# Redesigning a minibinder against 4a-hydroxytetrahydrobiopterin dehydratase, one round at a time

The target is 4a-hydroxytetrahydrobiopterin dehydratase from Pseudomonadota, and the binder is a 63-residue minibinder.

Target sequence: MADLPPEGWQLQQKPLMLTRRFNFPGYAQTRKFLDDLAVLSERDGCYPDLNFGKTHVSVTIAAAGAELSAAESDFAAAANQLAGKIE

Starting binder sequence: MSEEEIFREIREYIEKGKIDEVYRLIEELERRIKEAKSDKERKELKEVLDFIKLALYYYFIRR

Predicted complex (target, then binder):
Amino acid sequence: MADLPPEGWQLQQKPLMLTRRFNFPGYAQTRKFLDDLAVLSERDGCYPDLNFGKTHVSVTIAAAGAELSAAESDFAAAANQLAGKIE
Amino acid sequence: MSEEEIFREIREYIEKGKIDEVYRLIEELERRIKEAKSDKERKELKEVLDFIKLALYYYFIRR
């Protein structure tokens, strides 16, 4: 049975990656989320591609190997928790 | 000029590698922050400047 992506994330094939866009009320919240993600990245060793503006962050976690790892999926789920605490 | 348009234009400059233009914008923003006549204007300008510095940081560490 194939694993499902964390809630709100898109699983893309070719290339293999998880993507999600997070939206916030203003820049202060967007910046807080980016700071929290950086801390999570340093802890877990997962460094997603980030595309952000005043009120959004688009996060892309590309598979380091041929398959998405549990660590990569766990990072996506942890990012959801970080975003939830800001809104 | 709307704040979202400013943020979008700055990101486009950085993604296109127009880094000299971004540094000129930083200098102009720092000048305007010093000359700002209201706390609201100063706060808005500081947010734009913070965004530029953050976007440049991410641009360079991904290269």

Every structure, contact and outcome described here is computed; none has been measured.

## Round 1: A55->S

The first substitution is A55->S, in helix 3 of the binder. It is predicted to be beneficial, so the design with S55 becomes the incumbent. A55 makes only slight contact with target F52, and S55 does much the same. The side chain gains a small polar group, but the contacts do not explain the improvement.

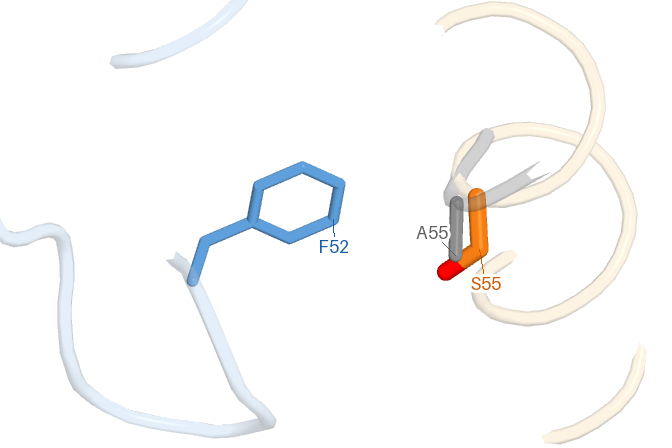
Binder A55->S beside target F52, with the old side chain in gray, the new one in orange and the target residue in blue. Each close-up shows one of several predicted models, with close polar atoms joined by dashes; the discussion ignores those that don't recur across predictions.

## Round 2: E4->D

Next comes E4->D, in helix 1. The change is predicted to be neutral, and the incumbent stays. E4 has no lasting contact with the target in the incumbent, while D4 just reaches target K54. Both side chains are acidic, so the character of this position near a lysine hardly changes, which probably accounts for the small effect.

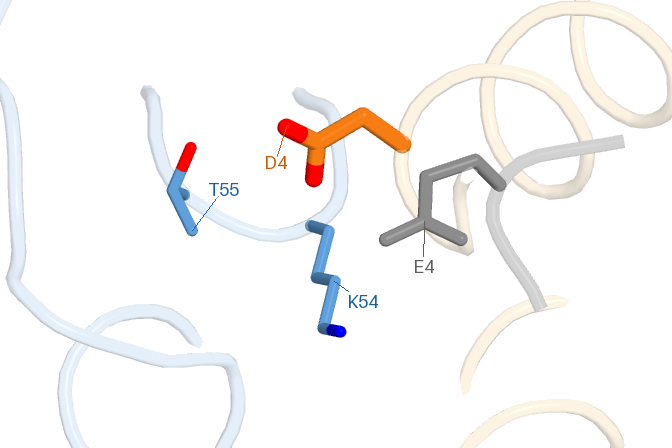
Binder E4->D near target K54 and T55, with the old binder laid onto the new pose.

## Round 3: R11->Y

This round replaces a long, positively charged side chain in helix 1 with an aromatic one: R11->Y. It is predicted to be strongly damaging, and the incumbent is kept. R11 itself holds no steady contact with the target in the incumbent, so there is no obvious lost interaction to blame. The model also fails to place the variant confidently, which means any contacts of Y11 cannot be trusted. The cause stays open.

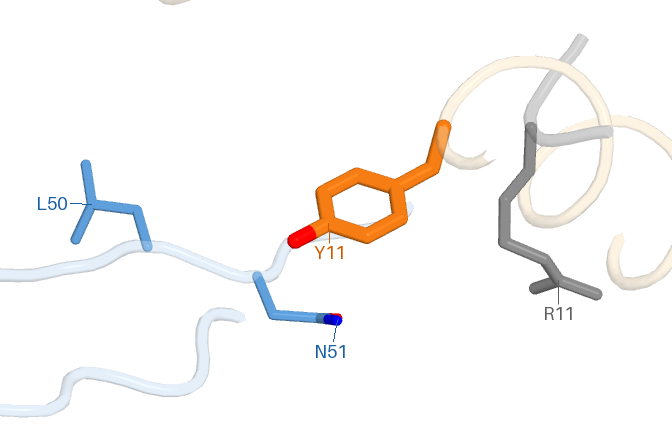
Binder R11->Y near target L50 and N51.

## Round 4: D50->E, Y58->V and R62->Q

Three helix 3 substitutions arrive together: D50->E, Y58->V and R62->Q. The combination is predicted to be strongly deleterious, leaving the incumbent in place. Before the change, D50 hydrogen-bonds to and packs against target Y27 and forms a salt bridge with target R31. Y58 packs against target L50 and F52, while R62 only grazes target P48, D49 and L50. With the variant, no reliable placement emerges. V58 is smaller and lacks the aromatic ring, so lost packing is a plausible contributor, but this round cannot divide the blame among the three.

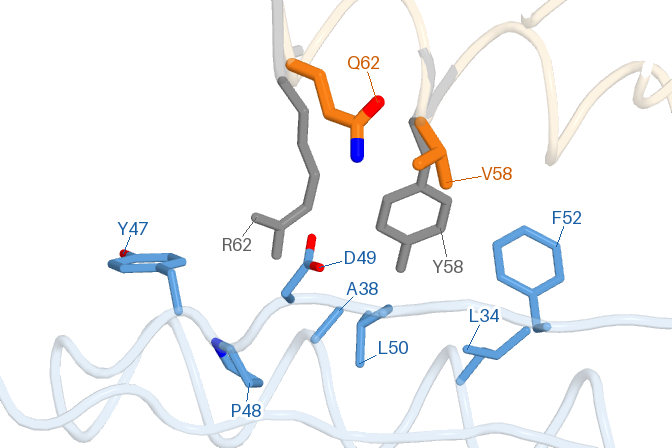
Binder R62->Q and Y58->V near target L34, A38, Y47, P48, D49, L50 and F52, with the variant laid onto the earlier design's pose.

## Round 5: Y58->I

Now position 58 changes alone, with Y58->I. Predicted to be strongly damaging, the substitution is not carried forward. In the incumbent, Y58 packs against target L50 and F52; with I58, the model no longer gives a dependable pose. Isoleucine is nonpolar and fairly bulky, so greasiness alone does not seem to be enough here. The inference is that this patch of the target favors the aromatic side chain.

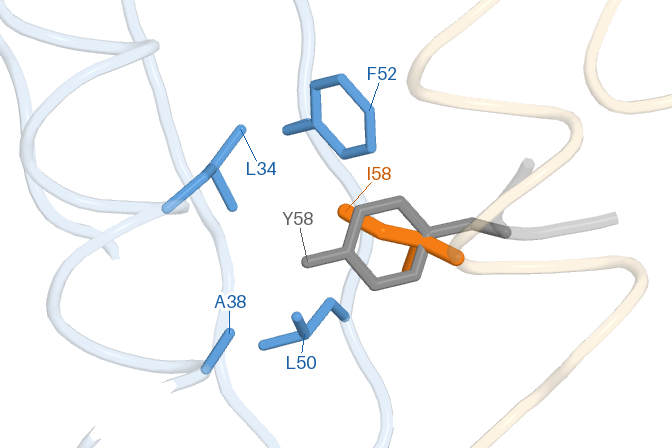
Binder Y58->I near target L34, A38, L50 and F52.

## Round 6: D50->Q

D50->Q tests position 50 by itself. It is predicted to be strongly deleterious, and the incumbent remains. D50 has three kinds of interaction to lose: a hydrogen bond to target Y27, packing against that same tyrosine, and a salt bridge with target R31. Glutamine is polar but uncharged, so it cannot replace the salt bridge, a likely part of the cost. The variant's pose is too uncertain to show what Q50 does instead.

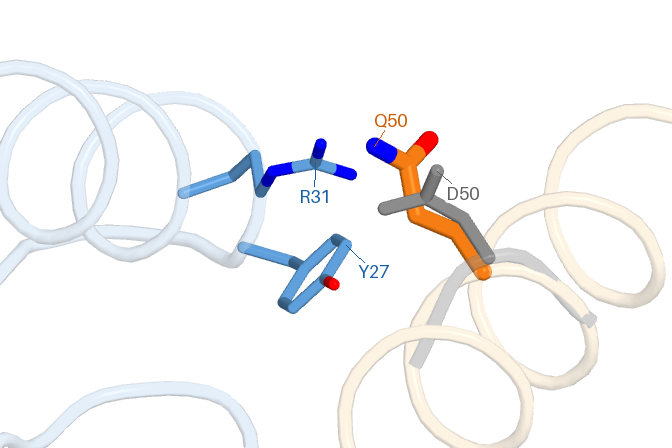
Binder D50->Q near target Y27 and R31, with the variant laid onto the earlier design's pose.

## Round 7: E3->A, I19->V and Y57->K

This round combines E3->A in helix 1, I19->V in helix 2 and Y57->K in helix 3. Together they are predicted to be damaging, so the incumbent holds. E3 packs against target K54 and forms a salt bridge with it, whereas A3 makes only slight contact there. Positions 19 and 57 have no steady target contact before or after. Losing the negative charge opposite K54 is the visible change at the interface, yet the other two substitutions could also matter, for instance within the binder itself.

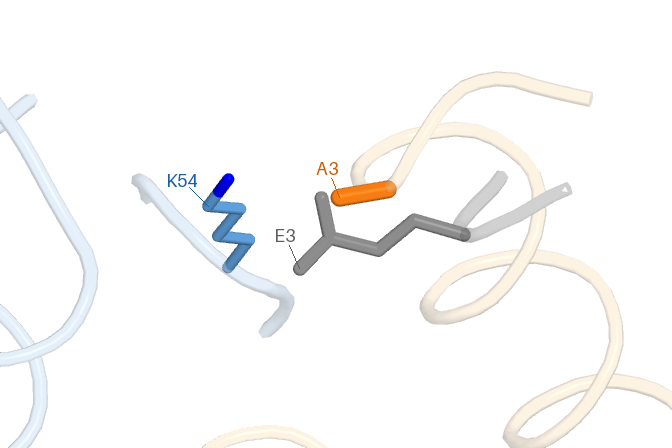
Binder E3->A near target K54.

## Round 8: R11->Y and L54->V

R11->Y returns, this time paired with L54->V in helix 3. The pair is predicted to be deleterious and is not carried forward. R11 still lacks a steady contact in the incumbent, while Y11 now hydrogen-bonds to target N51. At position 54, leucine and valine both pack against target R31 and F52. The listed contacts are therefore kept or gained, and they do not explain the poorer result.

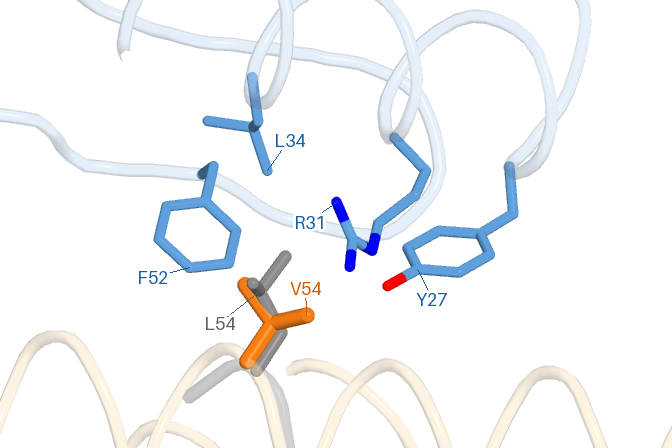
Binder L54->V near target Y27, R31, L34 and F52.

## Round 9: F51->L

F51->L swaps an aromatic side chain in helix 3 for a smaller aliphatic one. This is predicted to be tolerated, with no clear gain, and the incumbent stays. F51 packs against target Y27, F52 and G53, and its backbone hydrogen-bonds to Y27. L51 keeps the packing and adds target K54, but the backbone hydrogen bond disappears. Elsewhere, D50 loses its packing on Y27 and its salt bridge with target R31. In exchange, F7 packs against target G53, R11 packs against target N51, and the backbone of E44 hydrogen-bonds to target K54. These gains and losses may roughly cancel, since both side chains are nonpolar and can fill the same area.

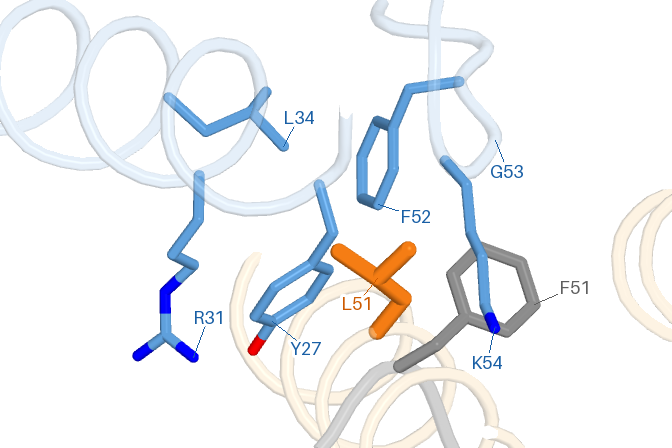
Binder F51->L near target Y27, R31, L34, F52, G53 and K54.

## Round 10: E47->D, D50->R and R62->Q

Three helix 3 positions change here: E47->D, D50->R and R62->Q. As a set they are predicted to be strongly damaging, and the incumbent survives. E47 packs against target Y27, D50 makes its hydrogen bond, packing and salt bridge with target Y27 and R31, and R62 makes slight contact with target P48, D49 and L50. The variant has no trustworthy pose. Placing R50 where an acid faced target R31 sets two positive charges near each other, a likely problem, although the shares of the other substitutions are unknown.

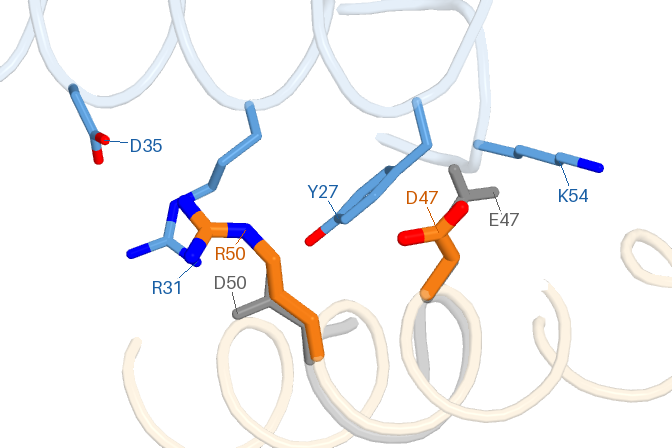
Binder D50->R and E47->D near target Y27, R31, D35 and K54, with the variant laid onto the earlier design's pose.

## Round 11: F7->Y and Y58->E

The next pair is F7->Y in helix 1 and Y58->E in helix 3. It is predicted to be strongly deleterious, so nothing carries forward. F7 packs against target K54, and Y58 packs against target L50 and F52. The model cannot settle the variant into a confident position. E58 puts a charge beside nonpolar target residues and removes the aromatic ring, which fits the earlier loss with Y58->I. The effect of F7->Y cannot be separated out.

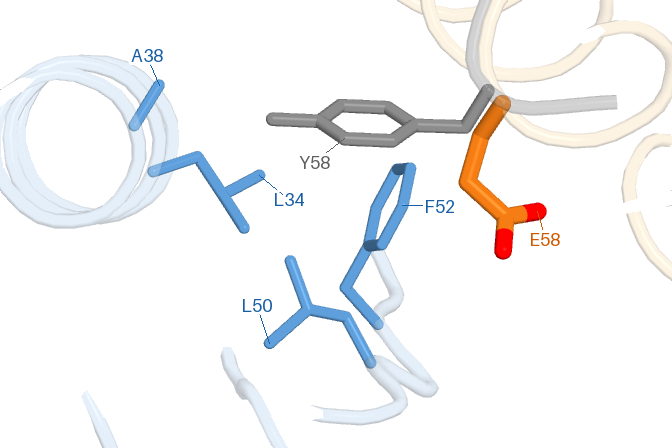
Binder Y58->E near target L34, A38, L50 and F52.

## Round 12: D50->S and L54->R

Two helix 3 substitutions follow: D50->S and L54->R. The pair is predicted to be strongly damaging, and the incumbent is unchanged. D50 loses a side chain that hydrogen-bonds to and packs on target Y27 and pairs with target R31; L54 had packed on target R31 and F52. No firm pose is available for the variant. The small, uncharged S50 cannot restore the salt bridge, but R54 also adds a positive charge near R31, so either change could be responsible.

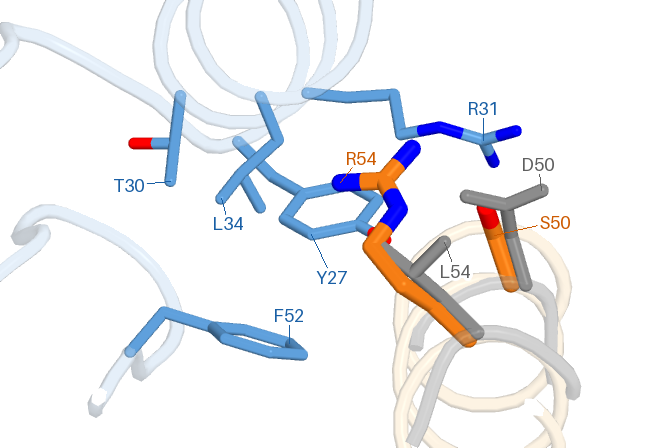
Binder L54->R and D50->S near target Y27, T30, R31, L34 and F52, with the variant laid onto the earlier design's pose.

## Round 13: E3->A and L54->V

E3->A and L54->V are now tried together. The outcome is predicted to be neutral, and the incumbent stays. A3 still packs against target K54 but gives up the salt bridge. V54 keeps the packing of L54 on target R31 and F52, and E4 gains a hydrogen bond to target T55. That new bond may offset some of the lost charge pairing, though the pair does not show what either substitution does alone.

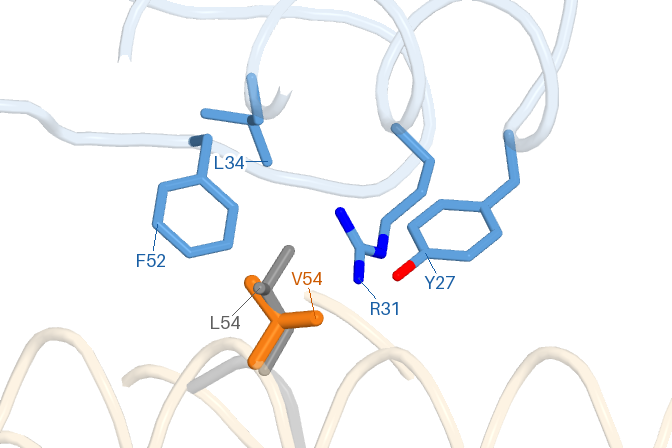
Binder L54->V near target Y27, R31, L34 and F52.

## Round 14: F7->S and L54->Y

This round joins F7->S in helix 1 with L54->Y in helix 3. Together they are predicted to be deleterious, and the incumbent is retained. F7 packs against target K54, while S7 makes only slight contact with target G53 and K54. Y54 keeps the packing on target R31 and F52 and adds target L34. F51 also gains packing on K54, and the side chain of Y58 hydrogen-bonds to the backbone of target L50. Despite these gains, the result is poorer; the small, polar S7 may supply too little packing, but Y54 is not cleared of blame.

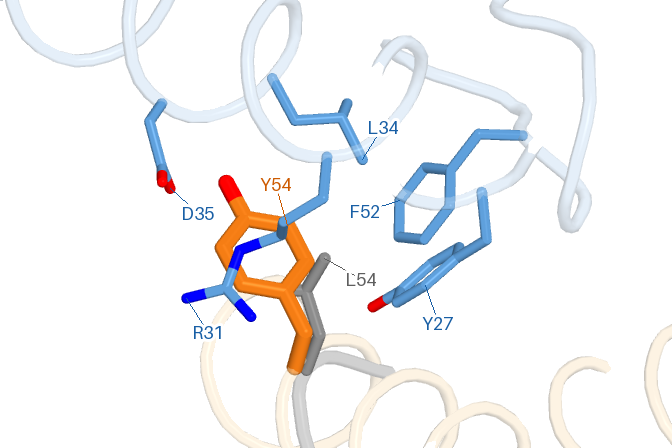
Binder L54->Y near target Y27, R31, L34, D35 and F52.

## Round 15: I6->M, L25->F and Y59->W

Three substitutions are made at once: I6->M in helix 1, L25->F in helix 2 and Y59->W in helix 3. The set is predicted to be advantageous, and all three enter the new incumbent alongside S55. None of these positions steadily touches the target before or after. The one listed change is a loss, as E3 stops packing on target K54. The contacts therefore do not explain the gain, and it cannot be assigned to any one of the three.

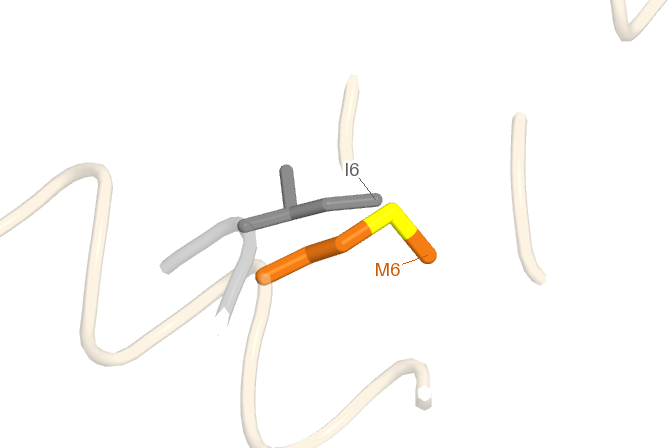
Binder I6->M, with no target residue close enough to be drawn.

## Round 16: R11->Y and L54->V

The pair from round 8 is tried again, now in the updated incumbent. Here R11->Y and L54->V are predicted to be beneficial, and both are carried forward. R11 hydrogen-bonds to target N51 and to the backbone of target F52. Y11 keeps a hydrogen bond to N51 and packs against target N51, F52, G53 and H56. V54 retains the packing on target R31 and F52, while R62 loses its hydrogen bond to the backbone of target L50. The broader packing of the aromatic Y11 may help, since in round 8 it showed only the hydrogen bond. Still, the two substitutions are not separated.

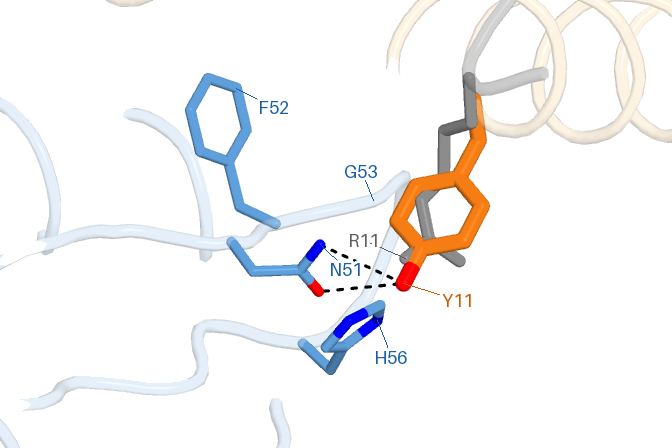
Binder R11->Y near target N51, F52, G53 and H56.

## Round 17: E3->M

E3->M replaces an acidic side chain in helix 1 with a nonpolar one. It is predicted to be damaging, so the incumbent keeps E3. E3 forms a salt bridge with target K54, and M3 has no steady contact with the target. Losing the negative charge opposite a lysine is the likely reason, although the neutral result in round 13 suggests that the cost depends on the surrounding sequence.

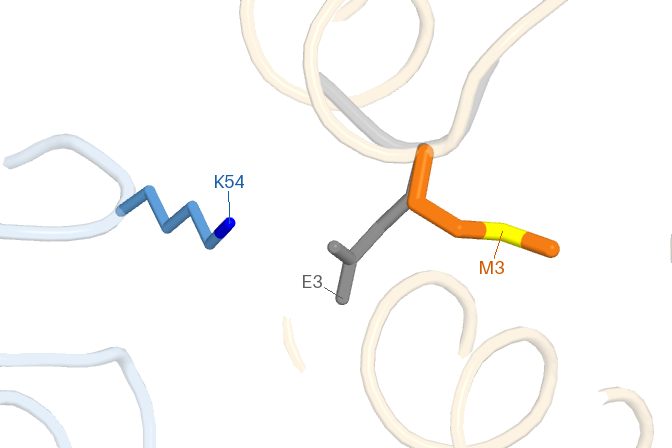
Binder E3->M near target K54.

## The final design

The best design is the one from round 16, carrying I6->M, R11->Y, L25->F, L54->V, A55->S and Y59->W. It is predicted to be far better than the start, with a confidently modelled interface.

Final binder sequence: MSEEEMFREIYEYIEKGKIDEVYRFIEELERRIKEAKSDKERKELKEVLDFIKVSLYYWFIRR

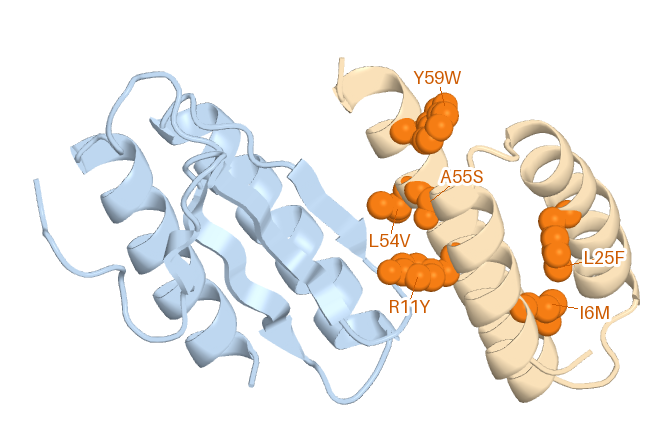
The whole final complex, with the target in pale blue, the binder in pale orange and the side chains that differ from the start as orange spheres.

## What this target wants from a binder

The predictions favor an interface built from helices 1 and 3 of the binder. In helix 3, D50 is the clearest polar position: it engages target Y27 and R31, and glutamine alone is strongly damaging there. Glutamate, arginine and serine also appear only in strongly damaging combinations, so keeping aspartate is the safest reading. Y58 is equally demanding. It packs against target L50 and F52, isoleucine alone fails badly, and valine and glutamate fail in company, all of which favors an aromatic side chain.

Around them, the predictions favor nonpolar packing. Position 51 accepts phenylalanine or leucine against target Y27, F52 and G53. Position 54 accommodates valine beside target R31 and F52, while arginine and tyrosine there appear only in losing pairs. F7 is best left alone, as both of its replacements come in losing pairs too.

Near target K54, acidic side chains suit helix 1. E3 is worth keeping, though its loss is not always costly, and position 4 tolerates either acid. Y11 can pack broadly around target N51, F52, G53 and H56, but it is favored only in the later background together with V54; alone in the earlier one, it is strongly damaging.

The things to avoid are removing the charge at position 50, removing the aromatic ring at position 58, and assuming that a substitution behaves the same in every background. Residues away from the target deserve attention as well, since the gain in round 15 comes from positions that never steadily touch it.